# Mutational analysis of a nanobody designed against a DUF192 domain-containing protein

Target, a DUF192 domain-containing protein from the Terrabacteria group: MKATNFTRKTVLAQQVRTAFSFAERLVGLICTADFRTGMGLLLVPCSSIHTWFMRYPIDVIFLDRDDRVLKVAHSVPPFRLGPVVRGATKALELPAGVCRATGTEIDDVIEFTFEE

Starting nanobody: QVQLVETGGGLVQTGGSLRLSCKASGRNASKYLRGWFRQAPGKERDFVAKINYFDGSTTYADSVKGRFTISRDNASNMVYLLMNNLKPEDTAVYYCAASTRNSYRGVSPSDYQYWGQGTQVTVSS

A model of the two together, with the target as the first chain:
């Protein structure tokens, strides 16, 4: 699935995987050696993230139930435990730098689209 | 391609109940935003209910809130509309719809790319 910033008219990722199960959410990107521009991981449900055992920094967007941006965490380094983001129901993990490159800010609306 | 098929329409008395069903088939059909719309004679197609793919959260039109319930079964690619305490003003053709976009805006017919054939619901006095 594709993630776009509807507010800014920018593309965040072309290929977003979704993690719904507890195991998928716990693993996250730990087993992903190559997390490049155009890739993303959406954690559902999610109000906090960790980067334990990660090999690279990431950007994280916290979303409410309406896909509005509640918080943007830029370049979160490995081996961190983030705080609980109040109201967040999803977290979108992106390669570090994507949020700055797209100008993504709090209150922006994110859109997820599936290929036909 | 996505195909949608509605069933469960019919004639019911005021205060009665019906359950509409919508079977989706096709690639990624289970991942789309799903909704119900209705069109009364001489009126435009109006939003009734939607269910979010990611968390199953539901949104209802004010006119049906508390009486109608949208639900889904992801294993069978089914979406349901349980209609309780039906009123004559609920008489319409009911349409199941699907959108390739899963966003909070899915309350307009223009937000949906795929539609069923419709099923008639008639509520008698």
């Amino acid at each position: 699935m594709k993630a776009t910033n509807f507010t800014r008219k920018t593309v965040l990722a072309q290929q977003v995987r979704t993690a719904f199960s507890f195991a998928e959410r716990l693993v996250g990107l730990i087993c992903t050696a190559d997390f490049r521009t155009g890739m993303g991981l959406l954690l559902v449900p999610c109000s906090s993230i960790h980067t334990w055992f990660m090999r690279y920094p990431i950007d994280v967007i916290f979303l409410d139930r309406d896909d509005r941006v509640l918080k943007v965490a830029h370049s979160v380094p490995p081996f961190r435990l983030g705080p609980v983001v109040r109201g967040a129901t999803k977290a979108l993990e992106l390669p570090a730098g994507v949020c700055r490159a797209t100008g993504t800010e709090i209150d922006d609306v994110i859109e997820f689209t599936f290929e036909e | 391609q996505v195909q949608l098929v509605e069933t469960g329409g019919g004639l019911v008395q005021t205060g009665g109940s019906l359950r509409l069903s919508c079977k989706a088939s096709g690639r990624n059909a289970s991942k789309y935003l799903r909704g119900w719309f209705r069109q009364a004679p001489g009126k435009e197609r109006d939003f009734v209910a939607k269910i979010n793919y990611f968390d199953g959260s539901t949104t209802y039109a004010d006119s049906v809130k508390g009486r109608f319930t949208i639900s889904r079964d992801n294993a069978s690619n089914m979406v349901y509309l349980l209609m309780n305490n039906l009123k004559p003003e609920d008489t319409a053709v009911y349409y199941c719809a699907a959108s390739t976009r899963n966003s909070y805006r899915g309350v307009s017919p223009s937000d949906y790319q795929y539609w069923g054939q419709g099923t008639q619901v008639t509520v008698s006095s």

The target site comprised strand residues M1, T18, L42, V44, D67, K90 and V109 to T113, and loop residues F6, F20, R65, D66 and F114 to E116. Both chains were numbered sequentially, without an antibody numbering scheme.

All structures and binding effects were predicted from modelled interfaces, and none was measured. Each mutant was built on and compared with the template, the best design up to that point. The starting nanobody had no reliably modelled binding mode.

## 1. N52D, N102S and R105E

The sequence containing N52D in CDR2 and N102S and R105E in CDR3 was predicted to bind more loosely. It was more acidic, but neither it nor the template docked convincingly, so contacts offered no explanation.

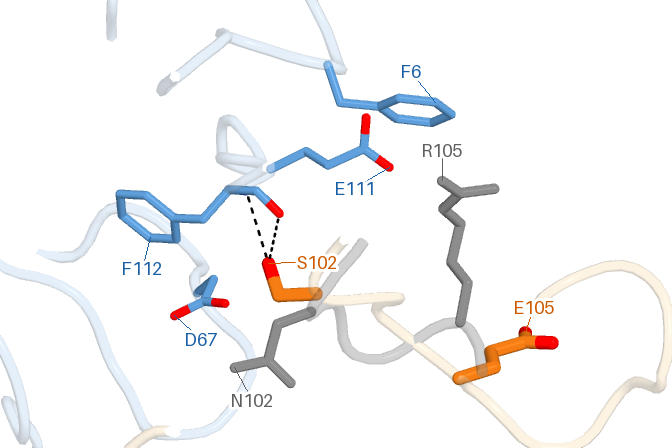
N102S and R105E with target F6, D67, E111 and F112, showing old side chains in gray, new ones in orange and target residues in blue. Each close-up shows one of several predicted models, with close polar atoms joined by dashes; the description keeps to bonds found in a majority of the models.

## 2. Y32H, T100S and R101N

Introducing Y32H into CDR1 and T100S and R101N into CDR3 left predicted affinity about the same. These polar replacements still yielded no dependable complex, and the starting sequence remained the template.

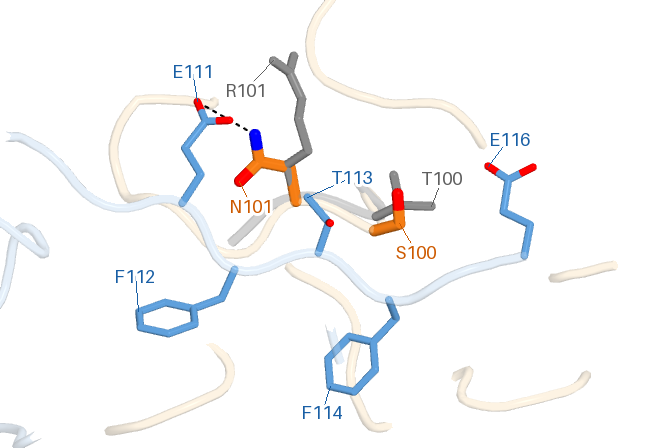
T100S and R101N with target E111, F112, T113, F114 and E116.

## 3. T100R

Variant T100R had higher predicted affinity and became the template. The nanobody now adopted a defined orientation, with R100 in CDR3 forming a main-chain hydrogen bond to target F114 and another bond to that residue's backbone. Arginine's reach and positive charge plausibly suited this acidic end of the target.

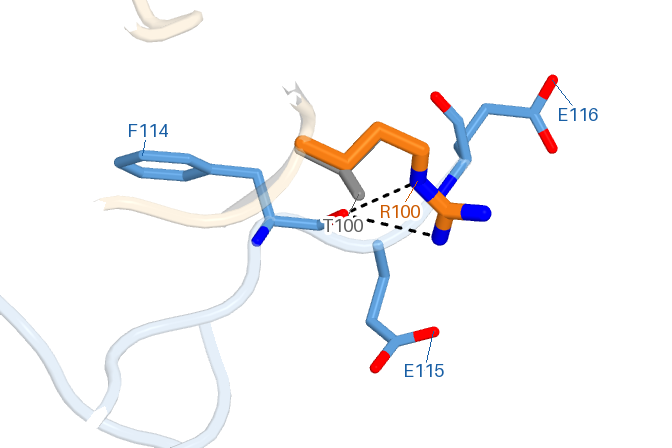
T100R with target F114, E115 and E116.

## 4. Y53F, R100H and R105K

The mutant carrying Y53F, R100H and R105K bound more loosely in the model and could not be placed reliably. In the template, binder Y53 had touched target F20 and F114, R100 had bonded to target F114, and R105 had contacted target F6 and formed a salt bridge with E111. Replacing both arginines may have weakened CDR3's attachment.

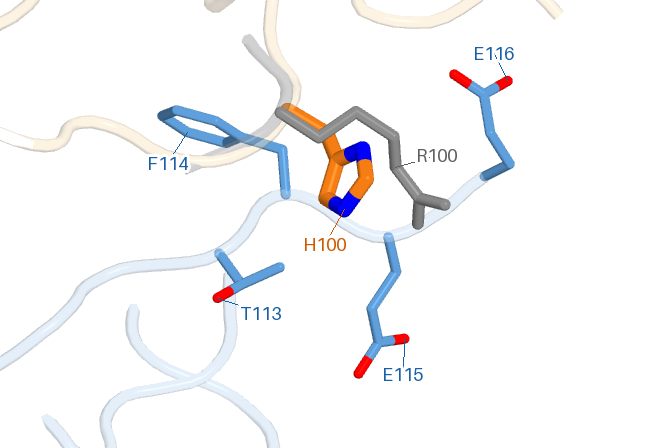
R100H with target T113, F114, E115 and E116.

## 5. Y53F

Introducing Y53F alone left predicted affinity essentially unchanged, and it was not retained. Phenylalanine lay against target F20 and F114 as tyrosine had, while binder R100 gained a salt bridge to target E116. The hydroxyl appeared dispensable, pointing to the arginine replacements as the likelier problem in mutant 4.

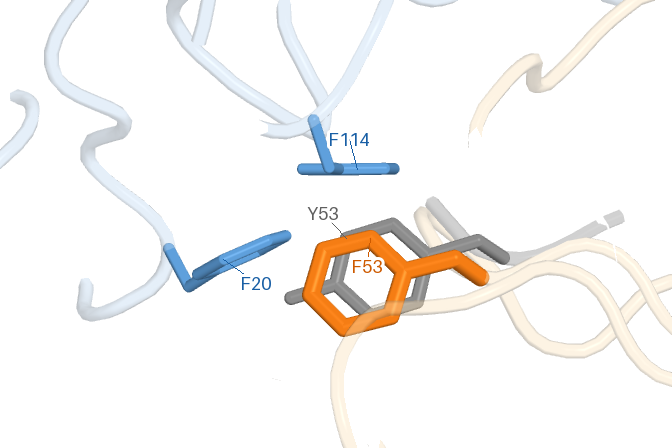
Y53F with target F20 and F114.

## 6. Y53L, S57T and R100Q

Variant Y53L/S57T/R100Q had lower predicted affinity and no well-defined binding mode. It removed the binder ring facing target F20 and F114, enlarged a serine that grazed target R65, and neutralized the residue bonded to target F114. Their separate effects were unresolved.

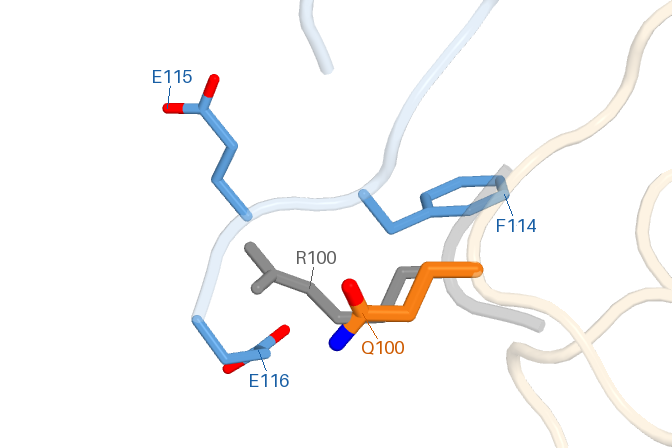
R100Q with target F114, E115 and E116.

## 7. Y32F, S57Y and Y114R

The sequence containing Y32F, S57Y and Y114R was predicted to bind more tightly and became the template. Binder F32 kept the tyrosine's contact with target F114 and added E116, and binder Y57 rested against target R65, which serine had only brushed. Binder position 114 in CDR3, previously without a stable contact, now formed a salt bridge to target E116, which also accepted a hydrogen bond from the backbone of framework residue V2. Both added packing and charge pairing could have contributed.

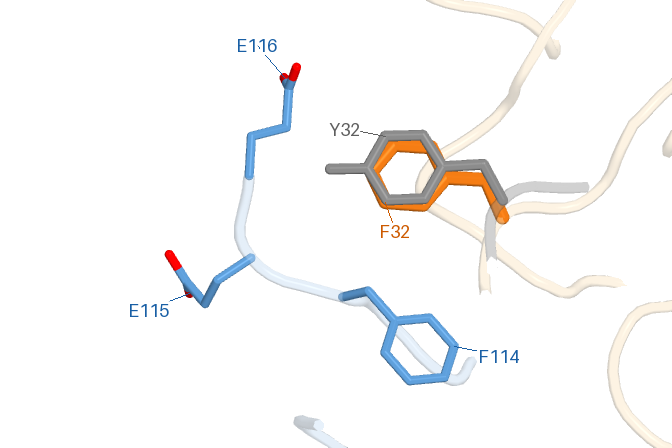
Y32F with target F114, E115 and E116.

## 8. F32K, N102H and S103N

Introducing F32K, N102H and S103N made little difference to predicted affinity, and the template was kept. Binder K32 still touched target F114, bonded to the E115 backbone and paired with E116. Binder H102 preserved the main-chain bond to target F112 and added a hydrogen bond to D67.

Losses apparently offset these gains. Binder position 103 no longer grazed target D67 and E111, Y104 left target V109, and V2 and R100 each lost a hydrogen bond.

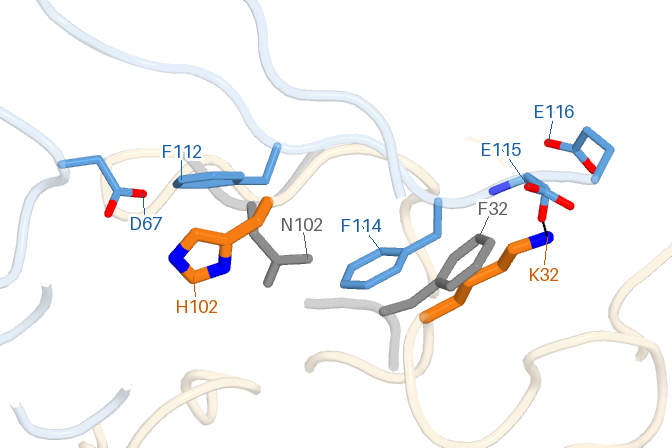
N102H and F32K with target D67, F112, F114, E115 and E116.

## 9. Y53F, F54M and R100F

Variant Y53F/F54M/R100F had much lower predicted affinity and could not be docked with confidence. Binder F54 had occupied a largely hydrophobic patch formed by target M1, F20, L42, V44, K90 and F112, while R100 had engaged target T113 and F114. Because Y53F alone had been tolerated, the flexible methionine at 54, the uncharged ring at 100, or both were probably responsible.

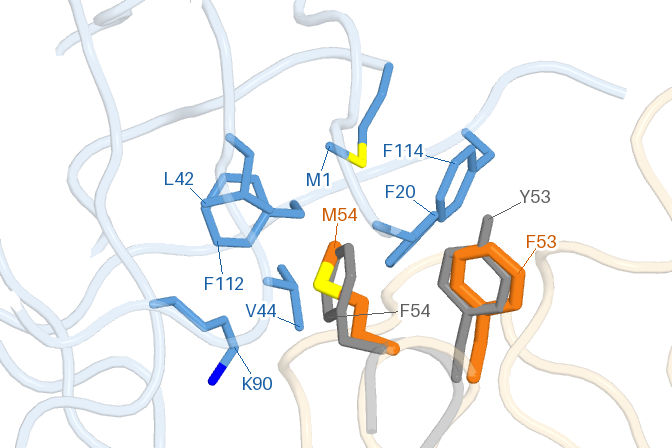
F54M and Y53F with target M1, F20, L42, V44, K90, F112 and F114.

## 10. D55W, R101Q and R114Y

The mutant with D55W, R101Q and R114Y was predicted to bind far more loosely, and its orientation became uncertain. It removed the charges behind two salt bridges, binder D55 to target R65 and binder R114 to target E116, as well as the arginine lying against target E111. Poorer charge complementarity was a likely cause.

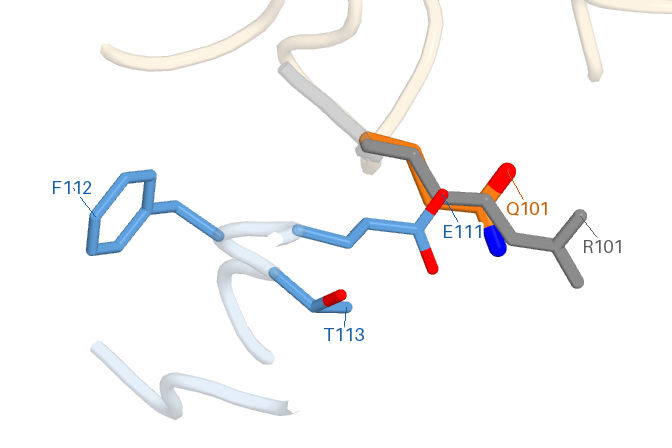
R101Q with target E111, F112 and T113.

## 11. R27N, F54L and Y57F

Introducing R27N, F54L and Y57F decreased predicted affinity. Binder L54 retained target M1, L42 and F112 but lost F20, V44 and K90, suggesting that leucine underfilled the patch. In CDR1, N27 only skimmed target E116, against which arginine had packed. Binder F57 preserved the contact with target R65, and D55 gained a salt bridge to target K90, which evidently did not compensate.

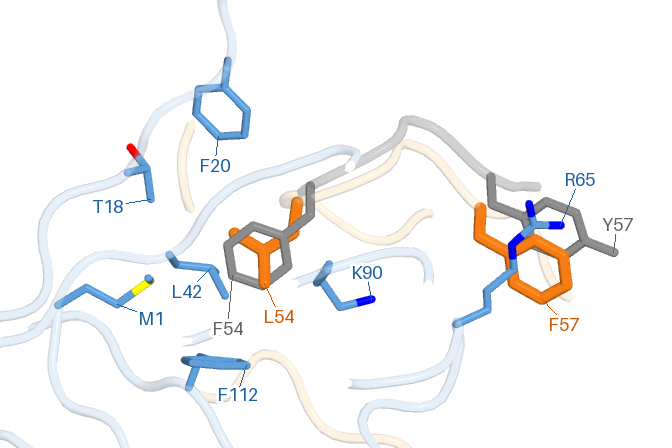
F54L and Y57F with target M1, T18, F20, L42, R65, K90 and F112.

## 12. Y53R, D55E and R101I

Variant Y53R/D55E/R101I had lower predicted affinity. Binder R53 left target F20 and F114 and made only marginal contact with T18. The longer E55 exchanged target R65 for a salt bridge to K90 and a hydrogen bond to T89, while I101 still touched target E111.

Binder Y57 and R100 gained packing, but V2, R27 and N28 lost contacts with target E115 or E116. This suggested that the nanobody had shifted, loosening its hold on the target's C-terminus.

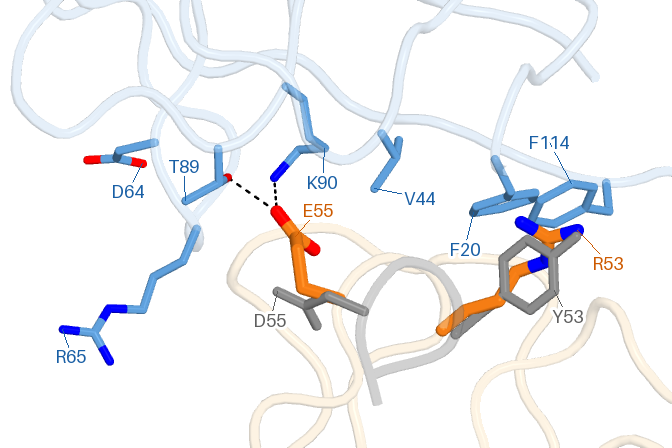
D55E and Y53R with target F20, V44, D64, R65, T89, K90 and F114.

## 13. S99D, N102S and Y104F

The sequence containing S99D, N102S and Y104F, all in CDR3, bound more tightly in the model and became the template. Binder S102 kept the main-chain bond to target F112 and added packing and a further bond to its backbone, perhaps because a short hydroxyl side chain fitted closely against the strand. Binder F104 added target F6 to the tyrosine's contacts with D66 and V109. Position 99 had no steady partner before or after, and R100 gave up its additional bond to target F114.

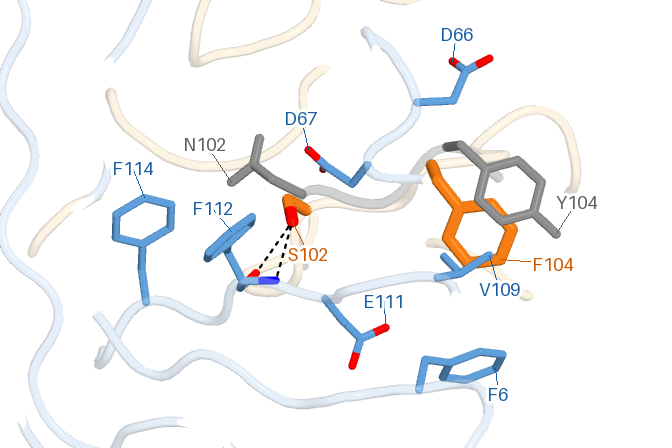
Y104F and N102S with target F6, D66, D67, V109, E111, F112 and F114.

## 14. F54Y, D55L and R100K

Introducing F54Y, D55L and R100K sharply decreased predicted affinity. Binder Y54 lost target M1, F20 and F114, possibly because the hydrophobic patch accommodated a hydroxyl poorly. Binder L55 traded the salt bridge with target R65 for packing against V44 and P45. Binder K100 reproduced arginine's contacts with target T113 and F114, so the visible losses lay in CDR2.

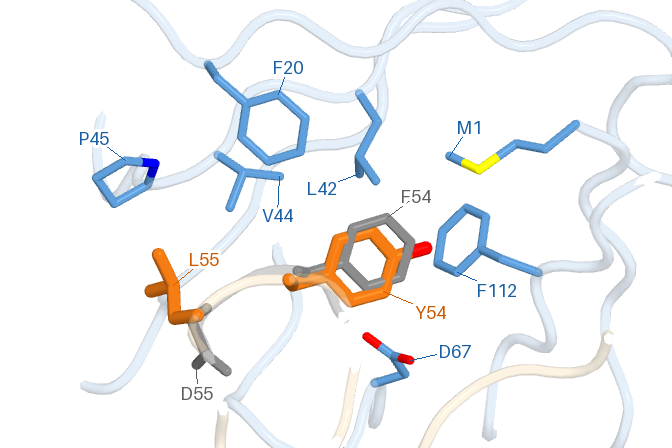
F54Y and D55L with target M1, F20, L42, V44, P45, D67 and F112.

## 15. Y53W, Y57G and F104W

Variant Y53W/Y57G/F104W had much lower predicted affinity. Binder W53 still met target F20 and F114, and W104 kept its predecessor's partners while adding target D67 and a bond to the I110 backbone. However, binder G57 scarcely reached target R65, and the salt bridge from binder D55 to R65 disappeared. Release of R65 was a plausible cause, although crowding by the tryptophans could not be excluded.

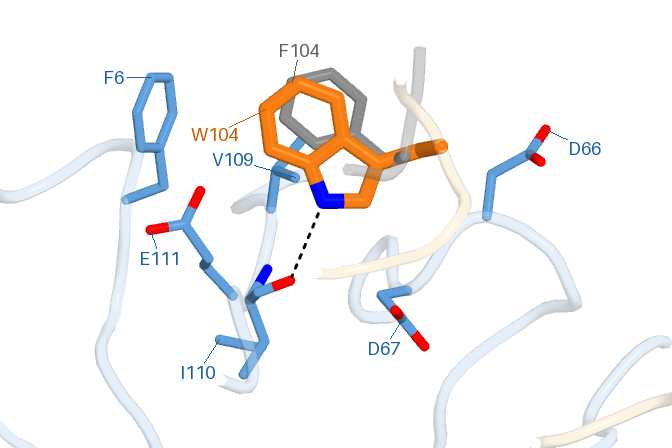
F104W with target F6, D66, D67, V109, I110 and E111.

## 16. R34K, V107Y and S110E

The mutant carrying R34K in CDR1 and V107Y and S110E in CDR3 was predicted to bind more tightly and became the template. None of these binder positions steadily touched the target before or after mutation, so direct contacts did not explain the gain.

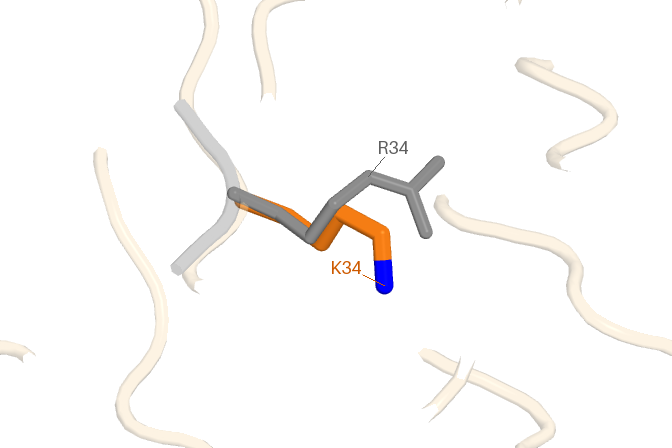
R34K, with no target residue close enough to be drawn.

## Final design and requirements of the site

Mutant 16 was the best overall, combining Y32F, R34K, S57Y, S99D, T100R, N102S, Y104F, V107Y, S110E and Y114R. Its predicted binding was far better than that of the starting nanobody, although the interface was modelled with only moderate confidence.

Final sequence: QVQLVETGGGLVQTGGSLRLSCKASGRNASKFLKGWFRQAPGKERDFVAKINYFDGYTTYADSVKGRFTISRDNASNMVYLLMNNLKPEDTAVYYCAADRRSSFRGYSPEDYQRWGQGTQVTVSS

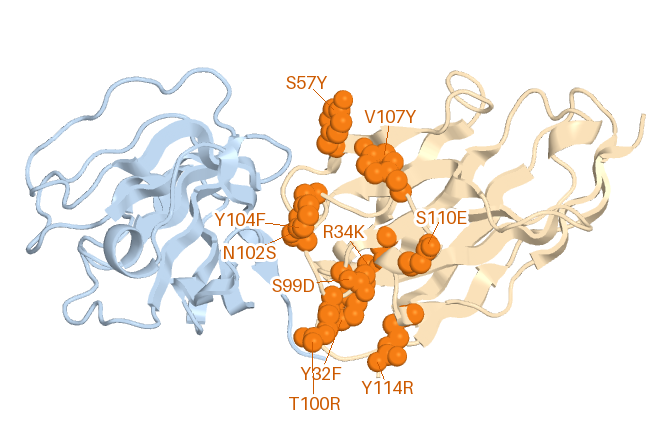
The final complex, with the target in pale blue, the binder in pale orange and side chains that differ from the start as orange spheres.

The predictions favored a CDR3 that paired with the target backbone at F112 and F114, using serine at binder position 102 and arginine at 100, with phenylalanine at 104 against target F6 and V109. Only T100R improved predicted binding in isolation, so the other preferences were inferred from combined mutations. Arginines at binder positions 27, 101, 105 and 114 complemented target E111, E115 and E116, while binder F32 lay against target F114 and E116.

In CDR2, the predictions favored phenylalanine at 54 for the hydrophobic patch, tyrosine or phenylalanine at 53 against target F20 and F114, and aspartate at 55 with an aromatic residue at 57 to hold target R65. They argued against replacing F54, even with leucine or tyrosine, stripping positive charge from the face meeting the glutamates, or sacrificing the R65 salt bridge for contacts elsewhere.